Biochemist: How does a small helical protein grip a site made mostly of loops, where aromatic rings sit among charged groups that are costly to take out of water? That is the problem posed by a SpoU-type tRNA/rRNA methyltransferase domain-containing protein from Candidatus Roizmanbacteria.

The target sequence is: MSFARTLRKGAVEKGTITQQNKFVLILDNVYDTFNVGGMYRVADAAGIQKIYHCGDTPLPIEKNVVNNKIARASVGLYQYISWEHQNDTEQLIRMLKQQGFTIIALEQDARSIPFDQYTPTNSPIALIAGNETFGIDKQVVNKADVVVELPMFGINKSVNVVVATGIVAYYIRRSLNHGM

The starting minibinder, 66 residues long, is: SLPTSPSAMTPEQRRIVVAFHQKYLAGKGWSLEQTEAFLEEAVRELEGEERTAARIALSLVRERMK

Predicted structure:
């Protein structure tokens, strides 16, 4: 049986995968290539239109060389979902706010609320995910409009950042579709 | 003194911390407390740039634990 990619019914060519509001993902110094690649699977599922690789987040392609670990972990989705590098996450946030984006940081913080207690409106959304070990830079968290967390009900205080991002991103997507 | 946030690192510090993270921390699934314990041991046992990176990573982890 072929492993060739079969597009979802209603999908369009590279560049436009979502059908509604702008929804972007910001990776703030995510160093693990497995997690970076996994974020592309999250983005495809949630209809995220673009991924910003901020700071030292590894790129899918650098100097015309494909990062094979990211390519494999993304199941090739880096070729379908727009991405770009941004050196300074705070500057990116300022730019996106000027364009009307609501900035949501996914982090356990004094300001955080459970993700499902925040209902996104019909504005463009930027979701920030941070480093697997160090989290999101405090200065970046402080500039977010909303800080949300994934409540943990078991023994562990947290879950893998791709898993957490996937849960929250899908919630945001569903909320945006219902807010029409 | 040692940086307490990723944005406080110099380019040289970022380079060695990124490499260290990818080599020793990526994929481990450790809690902050387990990561701290590993980093304390790494500071004692590693040398050169790896020790320096471990010291920086430890500073970042401890700040997050506050």

Structural biologist: The binder lays helix 1 against the target's Y31, D56 and F134, while helix 3 also meets F134 and an N-terminal loop reaches the target's D137. Every structure and effect we discuss is computed, and nothing comes from a binding measurement. Each candidate is compared with the parent, meaning the best design so far.

Biochemist: What does V18S do in helix 1?

Structural biologist: Predicted affinity falls. Valine rests against the target's Y31 and D56, whereas serine keeps only Y31. The smaller, more polar side chain probably fills that space less well.

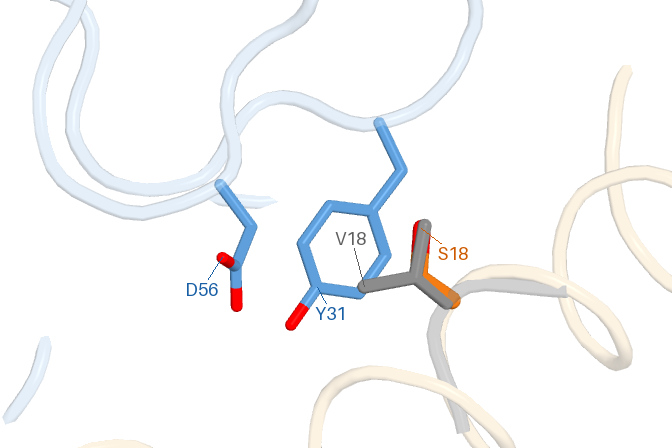
V18S beside target Y31 and D56, with the old side chain in gray, the new one in orange and target residues in blue. Only one of the repeated predictions is pictured each time, with dashes for its possible hydrogen bonds; the text counts only contacts that most of the models share.

Biochemist: And R14I, a turn earlier?

Structural biologist: That brings a large predicted loss. Isoleucine still touches target D56 but cannot form arginine's salt bridge to it, and the binder's V18 loses its contact with D56 too. The charge pair may help seat this whole stretch of helix.

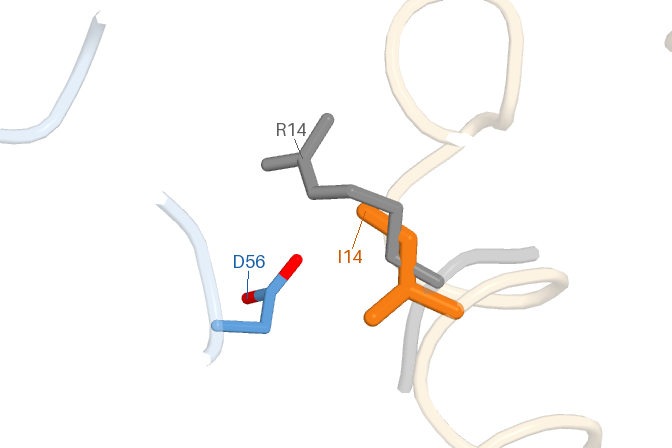
R14I with target D56.

Biochemist: What about V43A in helix 2?

Structural biologist: Computed binding is about the same, so valine stays. Neither side chain makes a lasting contact with the target.

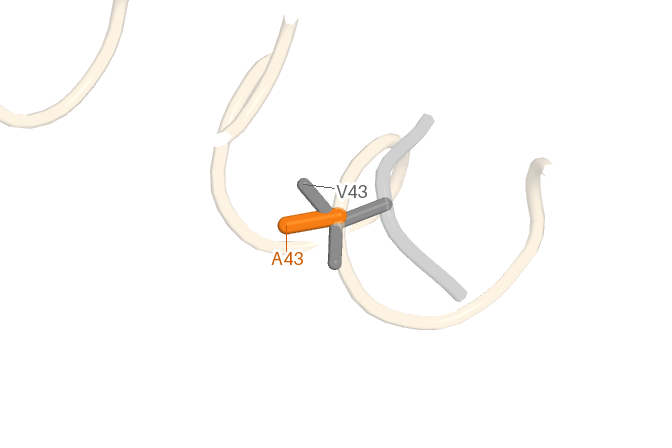
V43A, with no target residue close enough to draw.

Biochemist: How does V18A fare?

Structural biologist: It is predicted to bind worse. Alanine keeps target Y31 but loses D56, and the binder's Q22 gives up its hydrogen bond to the Y31 backbone. Being nonpolar seems insufficient here without valine's bulk.

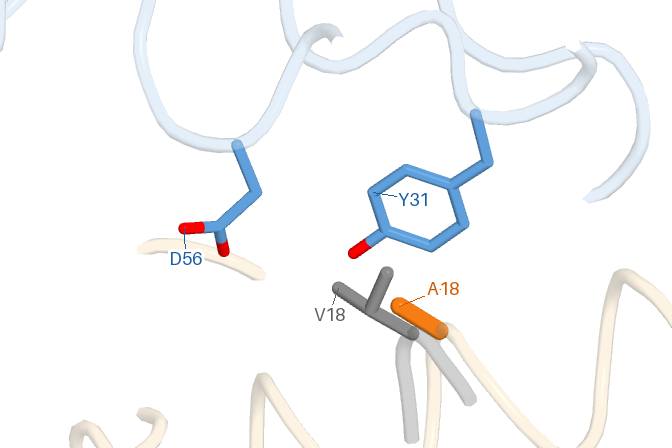
V18A beside target Y31 and D56.

Biochemist: And V18T?

Structural biologist: Predicted binding is weaker, so the parent keeps V18. Threonine only grazes target Y31 and D56. It has nearly valine's shape, with a hydroxyl in place of a methyl, which suggests that this position needs hydrophobic character as well as size.

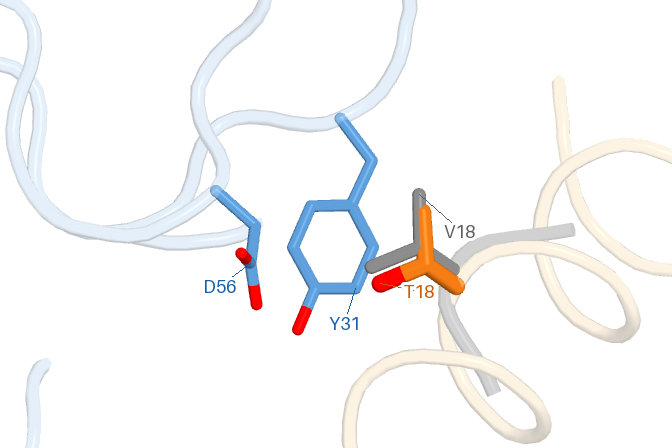
V18T beside target Y31 and D56.

Biochemist: What happens next door with V17A?

Structural biologist: Computed binding goes down. Valine lies against target F134, while alanine loses that contact and merely brushes Y31. Removing the methyl branches probably leaves the F134 ring less well covered.

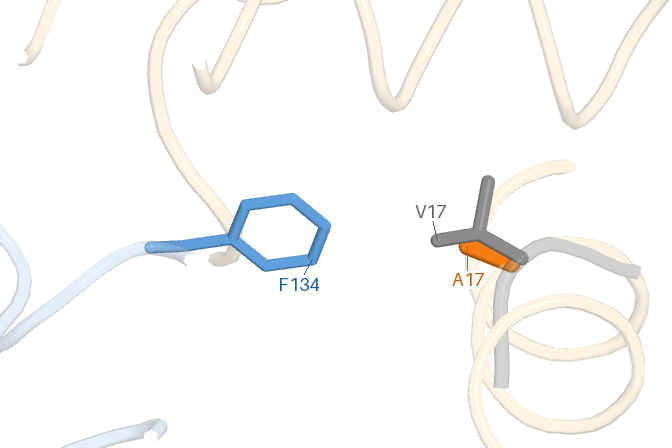
V17A with target F134.

Biochemist: Further along helix 1, what does H21F do?

Structural biologist: Predicted affinity rises, and this candidate becomes the parent. Histidine sits against target Y31 and F134 and hydrogen-bonds to T133. Phenylalanine gives up that bond, keeps both aromatic neighbours and also contacts E132. A more hydrophobic ring seems to suit these surroundings well enough to outweigh the lost bond.

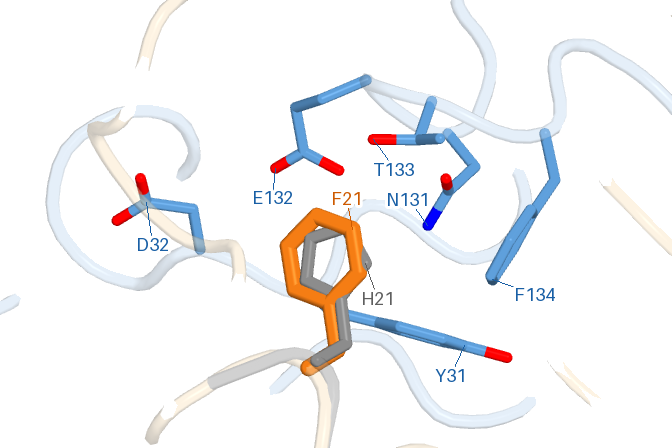
H21F among target residues including Y31, E132, T133 and F134.

Biochemist: What of Q13E, near the start of that helix?

Structural biologist: Predicted binding hardly changes, and the mutation is not kept. Neither residue steadily engages the target, so the added negative charge presumably has little to act on.

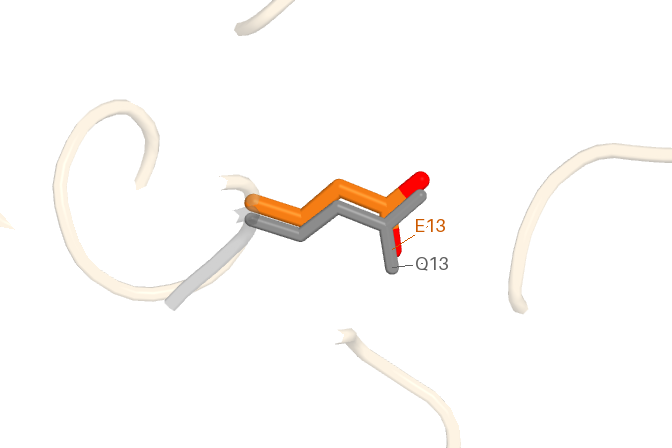
Q13E, with no target residue near enough to show.

Biochemist: How about F21Y?

Structural biologist: Predicted affinity stays level, and F21 remains. Tyrosine keeps target Y31 and F134, trades E132 for D32, N131 and T133, and hydrogen-bonds to T133. The binder's R64 also gains a hydrogen bond to the E132 backbone. The new interactions may only repay the cost of stripping water from the hydroxyl.

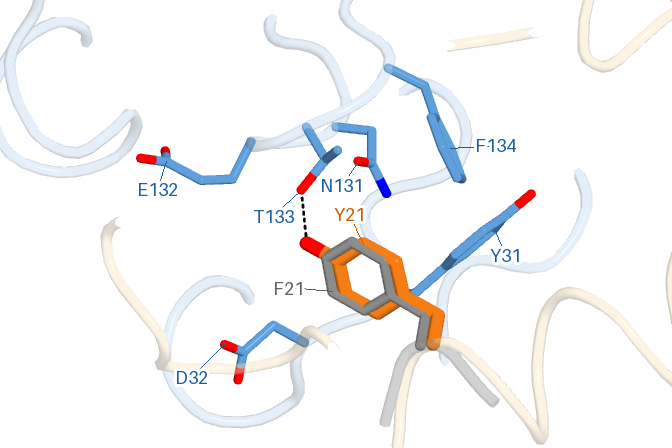
F21Y among target Y31, D32, N131, E132, T133 and F134.

Biochemist: What does M9L do in the N-terminal loop?

Structural biologist: Predicted affinity falls sharply. Methionine only skims target Y31, leucine has no stable target contact, and the binder's S5 even gains a hydrogen bond to target D137. These contacts do not explain so large an effect.

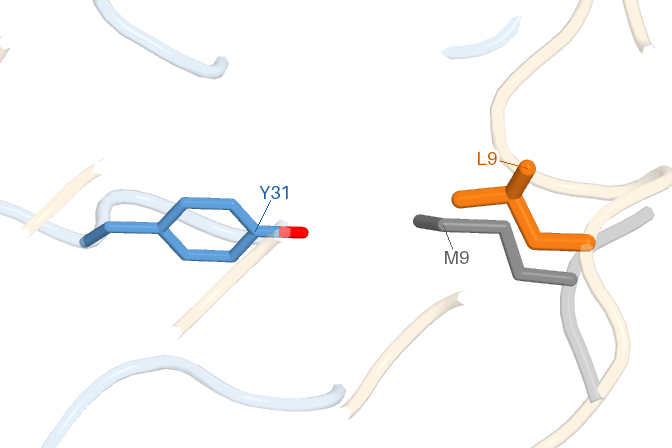
M9L with target Y31.

Biochemist: And R64M in helix 3?

Structural biologist: It gives a predicted loss. Arginine forms a salt bridge with target E107, hydrogen-bonds to the T133 backbone and lies against F134 and G135. Methionine retains only F134. It can apparently stand in for arginine's hydrocarbon stem, but not for its charged, hydrogen-bonding tip.

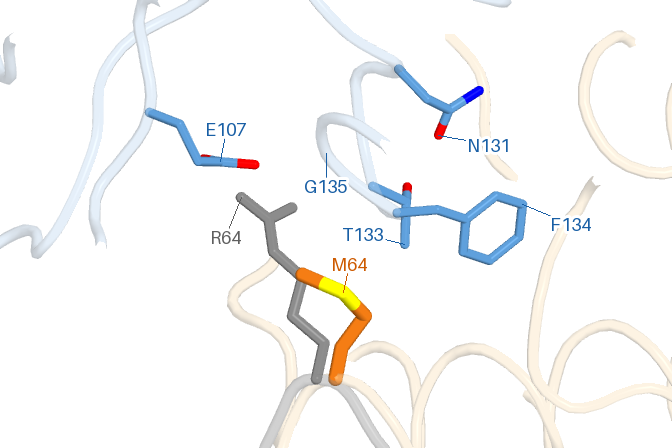
R64M with target residues including E107, T133, F134 and G135.

Biochemist: What about G27Y, in the loop after helix 1?

Structural biologist: This candidate is predicted to bind worse. The backbone hydrogen bond to target D32 survives, tyrosine adds contact with target F34, and the binder's R64 gains a hydrogen bond to the target's F134 backbone. The contacts leave the loss unexplained, though the loop may need a conformation that glycine adopts more easily.

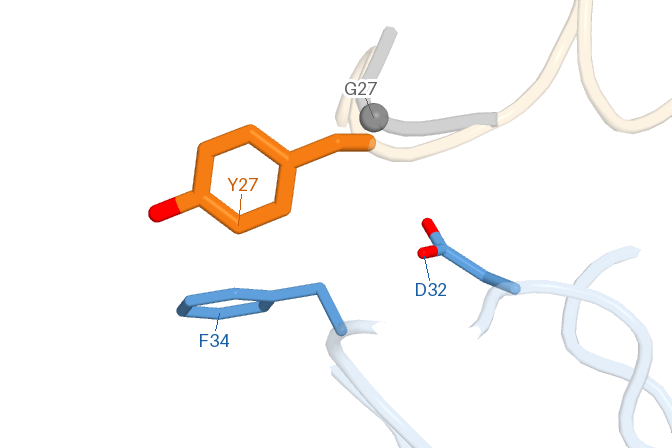
G27Y beside target D32 and F34.

Biochemist: Back in the N-terminal loop, how does P6M fare?

Structural biologist: Computed binding goes up, and P6M joins H21F in the parent. Proline makes only glancing contact with target F134 and D137. Methionine settles against both, reaches N29 and N131, and forms a backbone hydrogen bond to D137. Its long, flexible side chain probably fills unused space, and replacing proline also frees a backbone NH for hydrogen bonding.

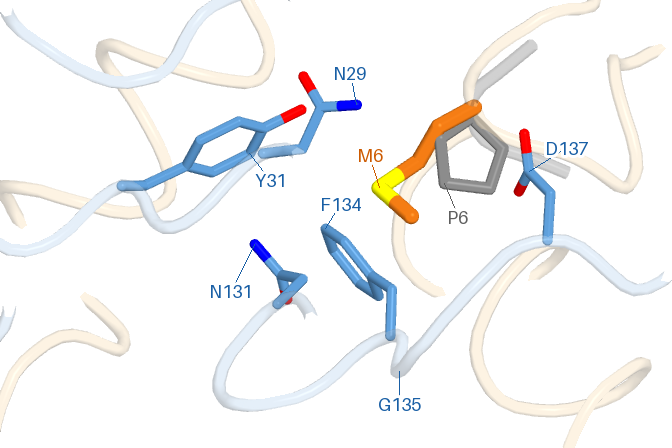
P6M among target residues including N29, N131, F134 and D137.

Biochemist: What does F21V do to that parent?

Structural biologist: Predicted binding is weaker. Valine still touches target Y31 and F134 but no longer reaches E132. Taken with histidine and tyrosine, this suggests that the position favors a large, mostly nonpolar ring.

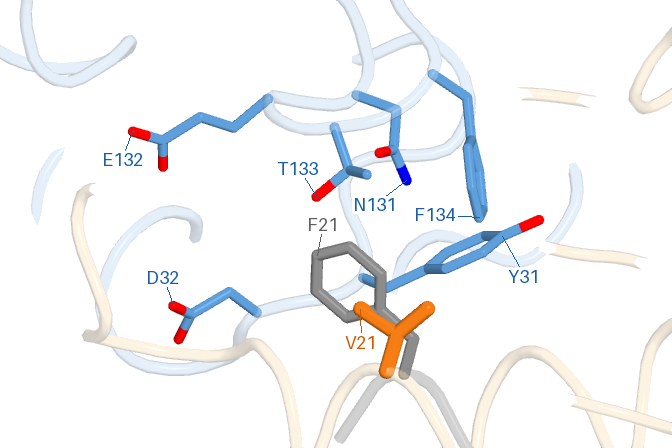
F21V among target residues including Y31, E132 and F134.

Biochemist: And A26S, in the loop after helix 1?

Structural biologist: Computed binding is essentially unchanged, so alanine stays. Serine keeps the contact with target D32 and adds a hydrogen bond to it. That bond may be worth little more than those both groups would make with water.

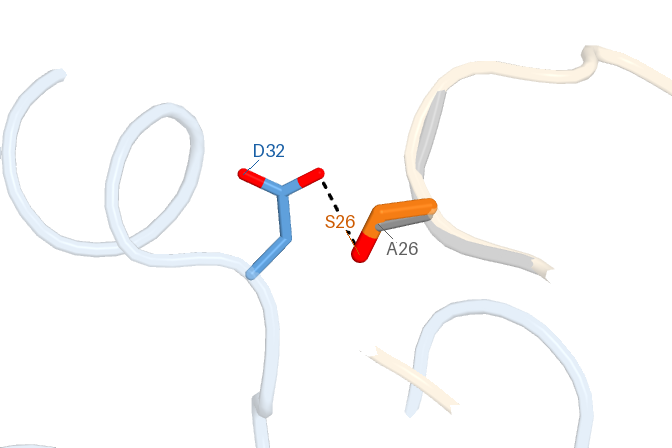
A26S with target D32.

Biochemist: What happens with L60R in helix 3?

Structural biologist: Predicted affinity falls. Arginine preserves leucine's contact with target F134 and adds a salt bridge to target D137. However, the binder's S7 loses a hydrogen bond to D137, and its F21 loses contact with F134. The new charge pair seems to come at the expense of interactions already in place.

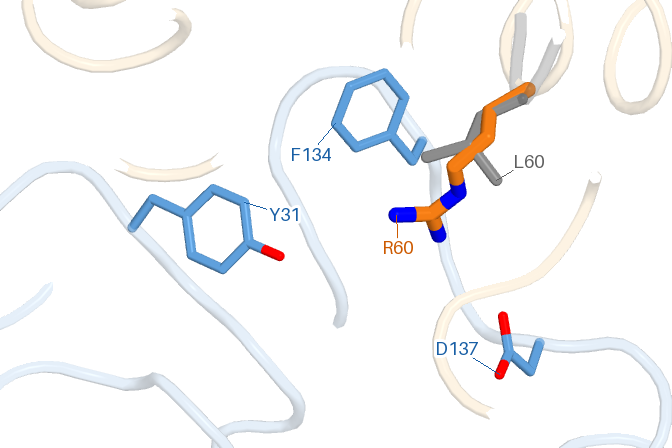
L60R with target Y31, F134 and D137.

Biochemist: Which design comes out best overall?

Structural biologist: The one carrying P6M/H21F. It is predicted to bind far better than the starting design, and its interface is modelled with confidence.

Its sequence is: SLPTSMSAMTPEQRRIVVAFFQKYLAGKGWSLEQTEAFLEEAVRELEGEERTAARIALSLVRERMK

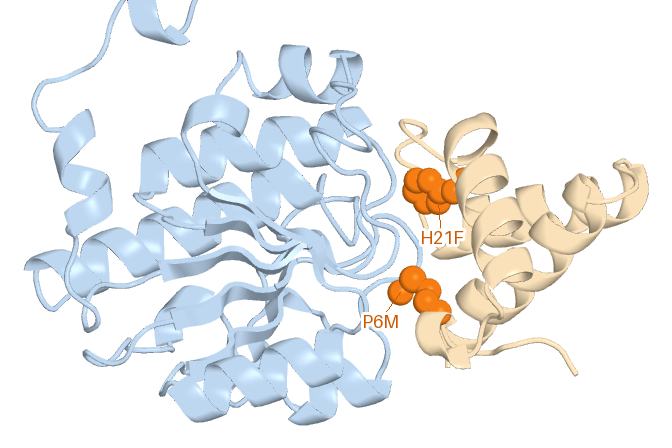
The whole final complex, with the target in pale blue, the binder in pale orange and the side chains changed by P6M/H21F as orange spheres.

Biochemist: So what does this target want from a binder?

Structural biologist: The predictions favor close hydrophobic cover over the target's Y31 and F134. On the binder, that means phenylalanine or tyrosine at 21, valines at 17 and 18, and methionine at 6, with A57, L60 and V61 also surrounding F134. Around that patch, they favor arginines at binder positions 14 and 64, paired with target D56 and E107. The model also links binder S7 to target D137 and Q139, binder Q22 to the target's Y31 backbone, and binder E33 to target K157, though no candidate changes those positions.

The predictions argue against shrinking binder residues 17, 18 or 21, making 18 polar, or removing either of those arginines. They also favor keeping the binder's M9 and G27, for reasons the contacts do not reveal. Extra hydrogen bonds from positions 21 and 26 bring no clear predicted gain, and a new salt bridge is best avoided where, as at 60, it comes with the loss of existing contacts.